# A nanobody against a mycobacterial DUF2188 protein

The surface this nanobody covers has two parts: an arginine-bearing helix near the target's C-terminus and a loop near its N-terminus. The target is a DUF2188 domain-containing protein from Mycobacteriaceae. All structures and binding effects here are computed, and none is measured.

Target: MSRPDINAGAWYLRARPDGSWDVCEPTTGEAYARVTGDPETGELRVSGDPIAGEAGAEAVRRFLRQFVP

Starting nanobody: QVQLVQSGGGLVQAGGSLRLSCAASVRDGIITLMGWYRQAPGKQRELVADINRGGSTEYADSGKGRFTISRDNAKNTVYLQMNRLKPEDTAVYYCHAFSIGEDAGEAWGQGTQVTVSS

Co-folded model of the target and the binder:
Amino acid sequence: MSRPDINAGAWYLRARPDGSWDVCEPTTGEAYARVTGDPETGELRVSGDPIAGEAGAEAVRRFLRQFVP
Amino acid sequence: QVQLVQSGGGLVQAGGSLRLSCAASVRDGIITLMGWYRQAPGKQRELVADINRGGSTEYADSGKGRFTISRDNAKNTVYLQMNRLKPEDTAVYYCHAFSIGEDAGEAWGQGTQVTVSS
């Protein structure tokens, strides 16, 4: 399943070909963190700025909620 | 873009009830997830409850048993019924929605103050 970009308001999550997201400041496009992991299992890893990374991981978890049966 | 308009909220005495509403307007997408978050001064924003298109709900422990989320998919509207309110529930409450389509993403409402006096 291809992964879309996620507009999380304060952060913009740009999907990467390897299945991760860059957590970007939406005005500048600058990446501050990266969220990786298996969206089917819900296991996420964060690298980079811890504030941006935590916010990004939360946005990914919300994204995944839409697919729970 | 998805726009969220909140209504409800206000001042209530402990033990009272409030109902929050949030209507989403979307031009060319489908609202897949709707929910409520809250943020008290000096604290991080936290989940209160969410509900997806299929009706699956999630509740934070702090409001479980007192709060009920529901949605009307035809109106793209989510509701939060809050009963037996406590002073600890005092916060700004934010509506949240996720949409799919070419503009997949999140939207947040403007926030509404809920104040529970003892």
């Amino acid at each position: 399943m291809s992964r879309p970009d996620i507009n999380a308001g304060a952060w913009y999550l740009r999907a990467r070909p390897d299945g991760s997201w860059d957590v970007c400041e939406p005005t500048t496009g600058e990446a501050y963190a990266r969220v990786t992991g298996d969206p089917e299992t819900g296991e996420l890893r964060v690298s980079g700025d811890p504030i941006a990374g935590e916010a990004g991981a939360e946005a990914v978890r919300r994204f995944l909620r839409q697919f729970v049966p | 873009q998805v726009q969220l308009v909140q209504s409800g909220g206000g001042l209530v005495q402990a033990g009272g009830s409030l109902r929050l509403s949030c209507a989403a307007s979307v031009r060319d997408g489908i609202i897949t997830l709707m929910g409520w978050y809250r943020q008290a001064p000096g604290k991080q924003r936290e989940l209160v409850a969410d509900i997806n298109r299929g009706g699956s709900t999630e509740y934070a422990d702090s409001g479980k048993g007192r709060f009920t989320i529901s949605r009307d998919n035809a109106k793209n509207t989510v509701y939060l019924q809050m009963n037996r309110l406590k002073p600890e529930d005092t916060a700004v409450y934010y509506c949240h929605a996720f949409s799919i389509g070419e503009d997949a993403g999140e939207a947040w409402g403007q926030g509404t103050q809920v104040t529970v006096s003892s």

Numbering runs sequentially along each chain, without an antibody scheme. Every swap is in the binder, and each design is compared with the baseline, the best design so far.

## The helix face

T32S/N52W/E106N changes three polar contacts. Binder Thr32 hydrogen-bonds to target Gln66, Asn52 bonds to the backbone of Arg65 and Val68, and Glu106 forms a salt bridge with Arg62. The short version: likely worse binding. No reliable pose emerges, but losing the salt bridge and crowding the backbone with tryptophan are plausible costs.

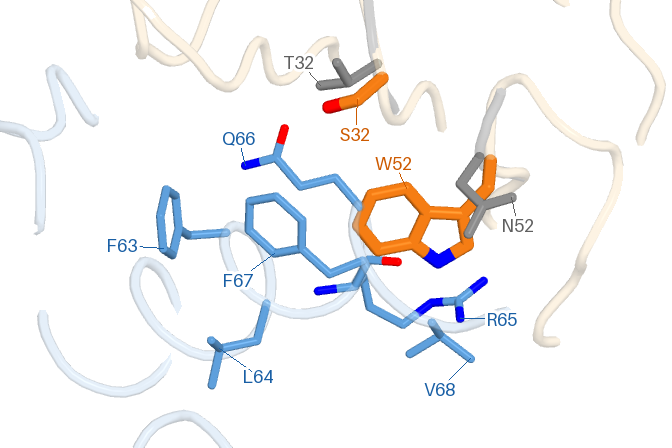
N52W and T32S overlaid on the earlier pose near target Arg65, Gln66 and Val68, with old side chains gray, new ones orange and target residues blue. The close-ups each come from a single predicted structure, whose polar contacts are dashed; the description keeps to bonds found in a majority of the models.

T32Y/D50K/H96G replaces Thr32 along with Asp50, which pairs with target Arg65, and His96, which rests against Arg62. Computed against the baseline, the outcome is negative for binding. The pose is uncertain, though a lysine facing Arg65 could turn attraction into repulsion.

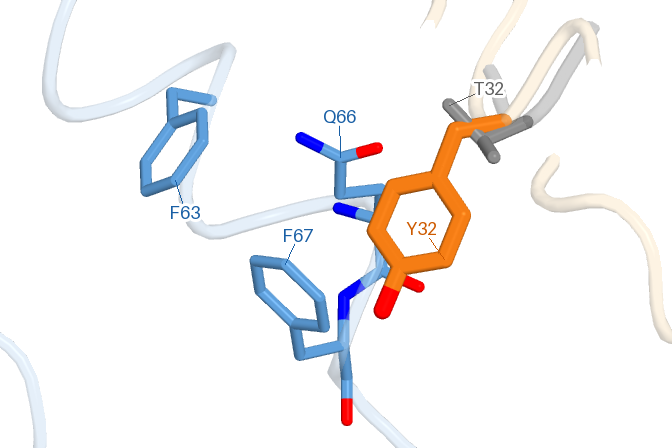
T32Y overlaid near target Phe63, Gln66 and Phe67.

L33Y/G105A/E106I alters Leu33, which lies against both target arginines, Gly105, which grazes Asn7, and the bridging Glu106. This form is predicted to perform worse than the baseline. The model cannot place it confidently. Isoleucine offers Arg62 no charge, and tyrosine may fit poorly where leucine sat.

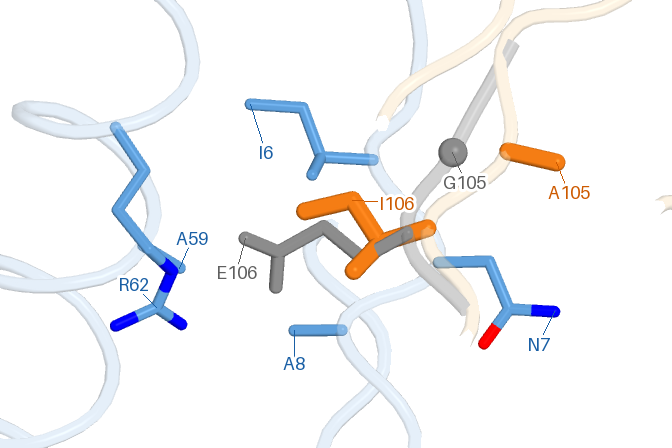
E106I and G105A overlaid near target Asn7, Ala8 and Arg62.

T32I/L33N/S56K changes Thr32, Leu33 and Ser56, which hydrogen-bonds to target Arg65. Carrying these swaps, the binder is expected to interact more weakly than the baseline. With no dependable pose, the suspects include a lost hydroxyl at 32, a lost hydrophobic side chain at 33 and positive charge beside Arg65.

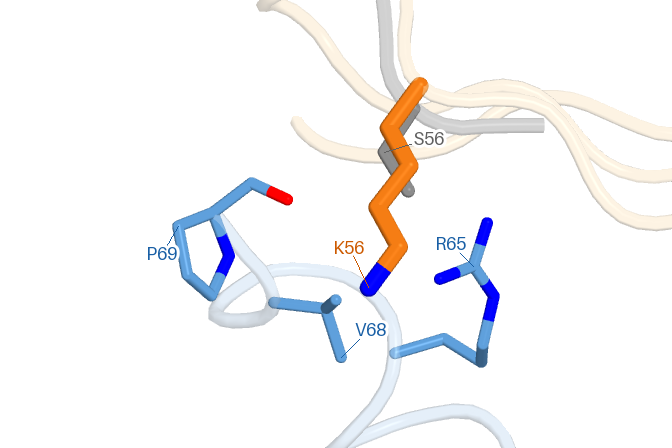
S56K overlaid near target Arg65, Val68 and Pro69.

## CDR3 and the target's N-terminal loop

Binder Glu102 and Asp103 have no lasting target contact, and Gly105 only brushes Asn7. Swap in E102S/D103P/G105D and the nanobody ends up a far stronger predicted binder, becoming the new baseline.

Pro103 now sits against target Asp5, Asn7 and Tyr12, Asp105 hydrogen-bonds to Asn7, and Ala104 gains a backbone-to-backbone bond with Asp5. Ser102 stays unengaged, while Ser56 trades a bond to Arg65 for one to the Pro69 backbone. Proline may steady CDR3 in a matching shape, and removing acids near Asp5 may ease repulsion, but no swap is tested alone.

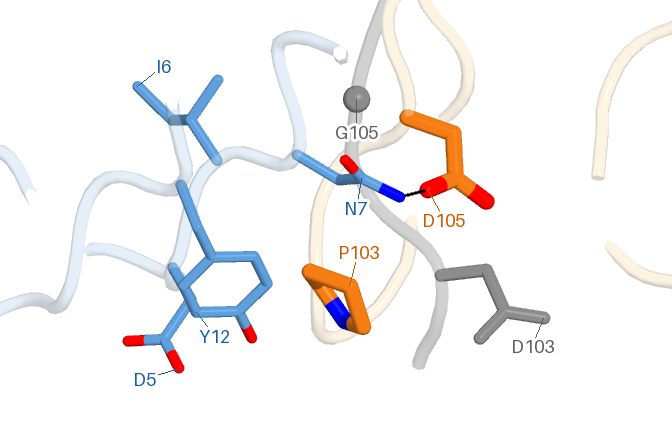
D103P and G105D near target Asp5, Asn7 and Tyr12, with the old binder overlaid on the new pose.

D50W/F98S/P103Y replaces that proline, the Asp50 salt bridge and Phe98, which contacts target Ile6, Arg62 and Phe63. Set against the baseline, this variant is a far weaker predicted binder. Its placement is unresolved. Serine probably leaves the hydrophobic patch uncovered, and tryptophan cannot balance the charge of Arg65.

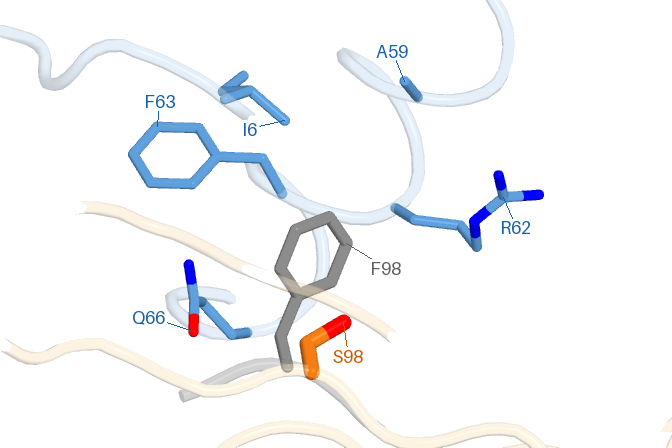
F98S near target Ile6, Arg62 and Phe63.

## The binder's loops along the helix

T32E/L33Q changes two CDR1 neighbors: Thr32 bonds to target Gln66, and Leu33 now lies against Arg65 and Gln66. In short, likely much worse binding. The modelled binder shifts to a different pose, with Gln33 bonding to the backbone of target Gly48 and Glu32 near the like-charged Asp49. This longer, more polar pair seems to suit the helix poorly.

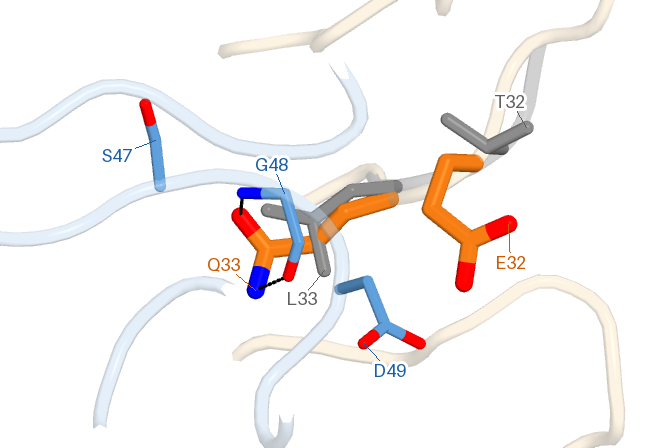
L33Q and T32E near target Ser47, Gly48 and Asp49, with the old binder overlaid on the new pose.

L33T/G101I replaces Leu33 and Gly101, which just reaches target Pro4. The computed outcome is strongly negative for binding, and no clear pose results. Threonine may be too short to cover the helix, or isoleucine may restrict a turn that glycine allows.

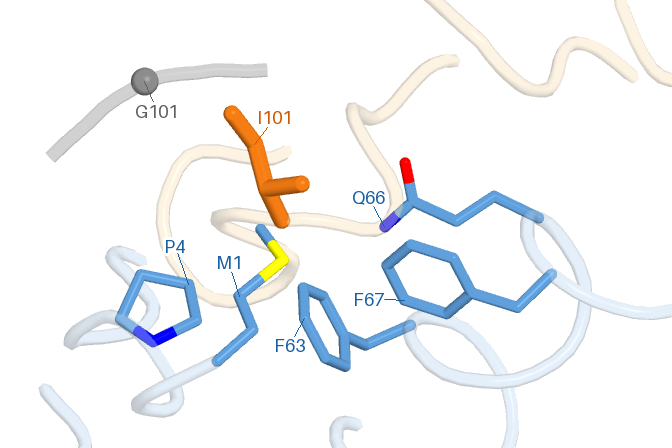
G101I overlaid near target Pro4, Phe63 and Gln66.

T32I/S56G/E106G removes side chains that engage target Gln66, Pro69 and Arg62, respectively. This form is predicted to perform far worse than the baseline. There is no trustworthy pose to inspect, but none of the replacements offers a side-chain hydrogen bond or charge.

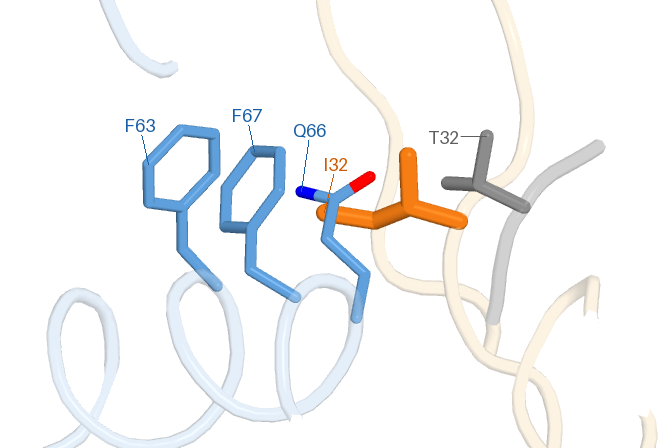
T32I overlaid near target Phe63, Gln66 and Phe67.

T32F/N52E/G101S revisits Thr32 and Gly101 and changes Asn52, which touches target Gln66 and bonds to the Val68 backbone. With these swaps, the modelled interaction is much weaker than the baseline's. The binder finds no convincing position. Phenylalanine may crowd Gln66, and glutamate cannot donate a hydrogen bond as asparagine does.

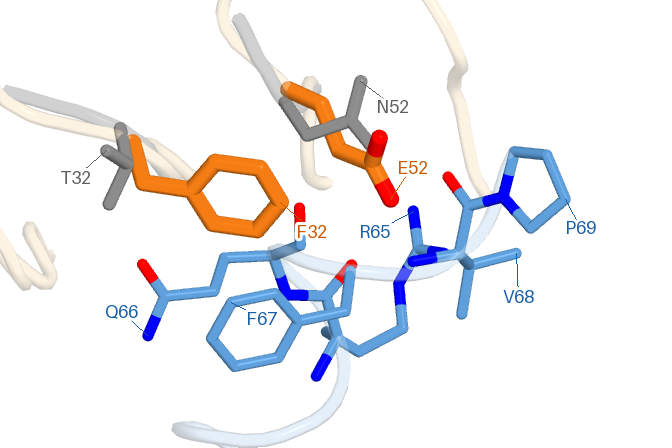
N52E and T32F overlaid near target Arg65, Gln66 and Val68.

S56Q/G101L/A104F enlarges Ser56 by target Pro69, Gly101 by Pro4, and Ala104, which touches Phe63 and pairs its backbone with Asp5 and Asn7. Swap these in and the nanobody ends up a far weaker predicted binder. The pose is unclear, but phenylalanine could pry the paired backbones apart.

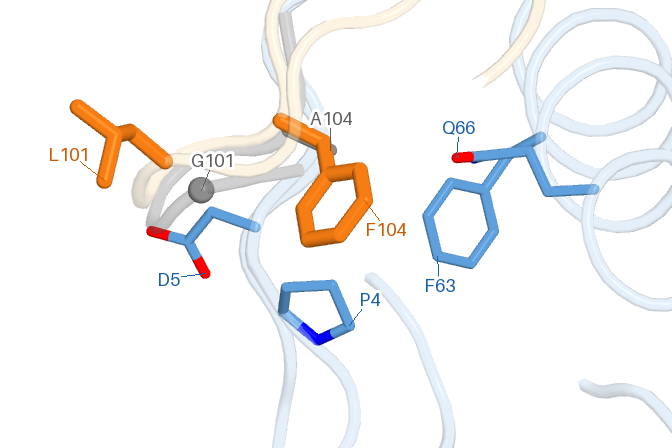
A104F and G101L near target Pro4, Asp5 and Phe63.

T32D/D50Y/E106D changes the binder's partners for target Gln66, Arg65 and Arg62, respectively. This variant is expected to bind far more weakly than the baseline, and its pose stays unsettled. Position 106 keeps its charge, so the lost acid at 50 or the new one at 32 seems the likelier cause.

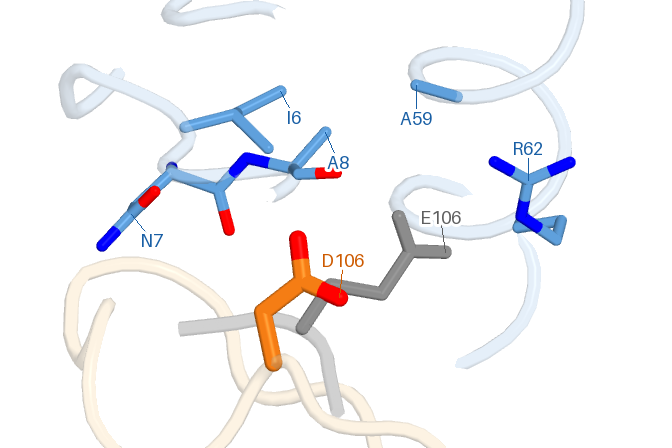
E106D overlaid near target Asn7, Ala8 and Arg62.

## Around Arg62 and Phe63

T57A/F98L/E106G changes Thr57, which skims target Arg65, Phe98 on the hydrophobic patch, and Glu106, which bonds to the Asn7 backbone as well as Arg62. The short version: likely much worse binding. Ala57 still skims Arg65, Leu98 contacts only Arg62, and Gly106 loses both the salt bridge and the backbone bond. Binder Tyr37 gains a hydrogen bond to Arg62, apparently too little to compensate.

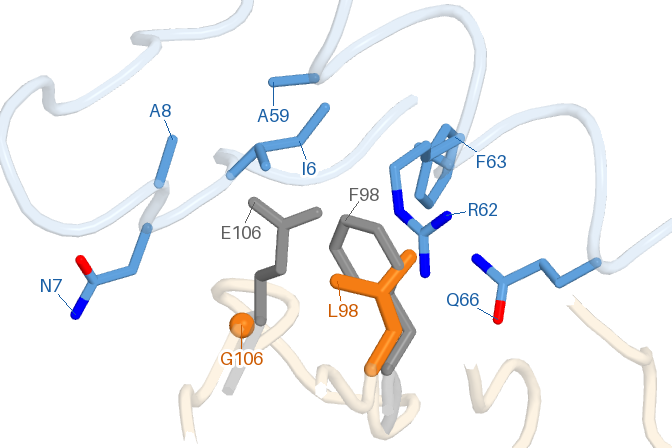
F98L and E106G near target Asn7, Arg62 and Phe63.

F98L/E106D changes the same Phe98 and Glu106, leaving Thr57 alone. The computed outcome is positive for binding, and this becomes the baseline.

Leu98 settles against target Phe63. Asp106 keeps the salt bridge and backbone bond and adds contact with Ala8, though Asp105 loses its bond to Asn7. The shorter pair may fit more snugly. Since the previous design also has Leu98, its loss points to Gly106, although Ala57 is not ruled out.

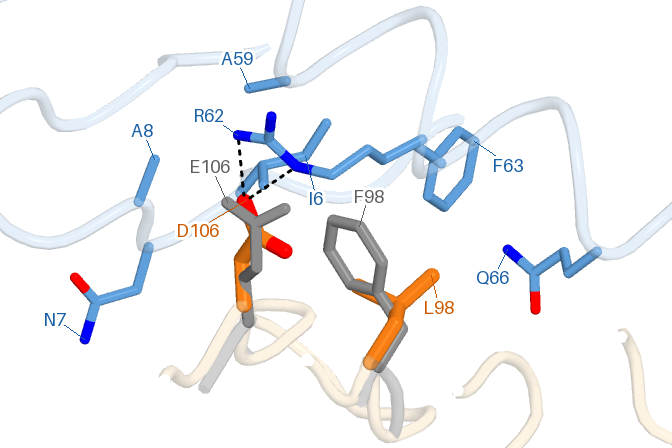
E106D and F98L near target Ala8, Arg62 and Phe63.

## The rim beside Gln66 and Pro4

T32S/R53L/I100V changes Thr32, bonded to target Gln66, Arg53, which has no persistent contact, and Ile100, which grazes Gln66. This form is predicted to perform better than the baseline and replaces it.

Ser32 keeps the hydrogen bond, Leu53 stays clear of the target and Val100 still grazes Gln66, so the contacts do not explain the gain. Serine is evidently tolerated here, suggesting that the first design suffers from its other swaps.

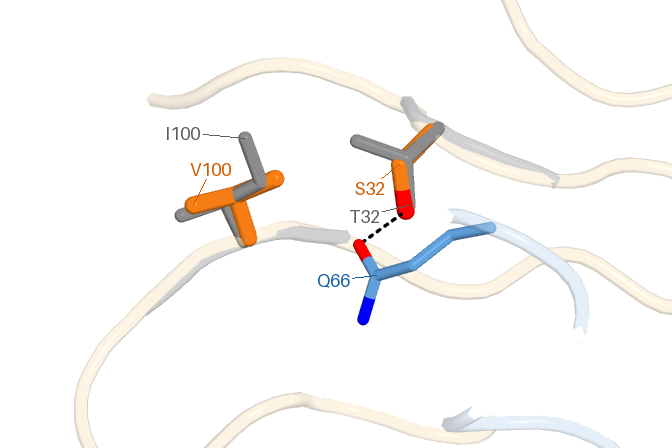
T32S and I100V near target Gln66.

S102R/P103T/D105G replaces Pro103, which now touches target Asp5, Ile6, Asn7 and Tyr12, plus Ser102 and Asp105, in glancing contact with Pro4 and Asn7. Carrying these swaps, the binder has a weaker predicted interaction than the baseline. Thr103 reaches only Asp5, while the other two positions remain marginal. Losing proline's broad contact is the likeliest reason.

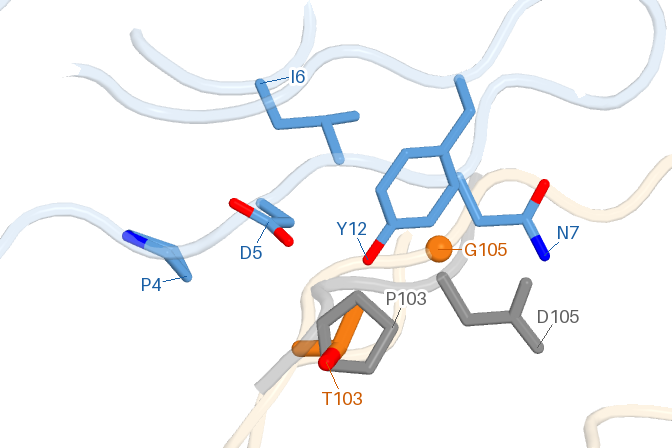
P103T and D105G near target Asp5, Asn7 and Tyr12.

## The whole interface

The best design carries T32S/R53L/F98L/I100V/E102S/D103P/G105D/E106D. It has a confidently modelled interface and is predicted to bind far better than the start.

Final nanobody: QVQLVQSGGGLVQAGGSLRLSCAASVRDGIISLMGWYRQAPGKQRELVADINLGGSTEYADSGKGRFTISRDNAKNTVYLQMNRLKPEDTAVYYCHALSVGSPADDAWGQGTQVTVSS

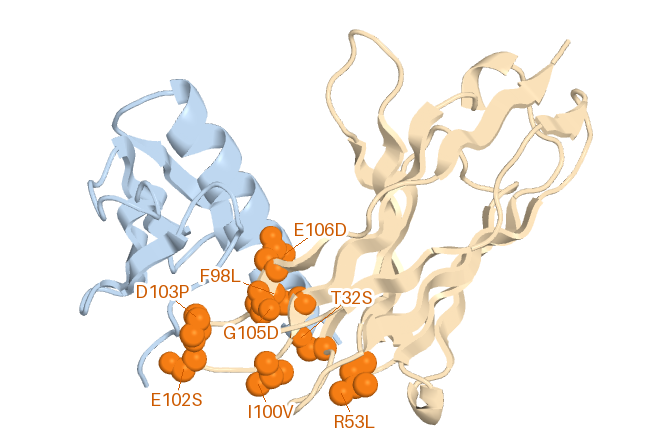
The final complex, with the target pale blue, the binder pale orange and side chains that differ from the start as orange spheres.

The predictions favor meeting the target's arginines with acids: binder Asp50 and Glu58 for Arg65, and Asp106 for Arg62. Leu33 covers both arginines, while Tyr37, His96 and Trp108 surround Arg62. They also favor compact polar side chains nearby, with serine or threonine at 32 for Gln66, and Asn52 and Ser56 for the backbone at the helix's end.

In CDR3, the preference is for a hydrophobic residue at 98 against target Phe63, proline at 103 against the N-terminal loop and Tyr12, and a small Ala104, whose backbone pairs with that loop alongside Asp106.

Because the swaps come in groups, the cautions are inferences. The predictions disfavor removing the acid at 50 or 106, adding lysine near Arg65, replacing Leu33 with a polar residue, and putting bulky side chains at 32, 52, 101 or 104.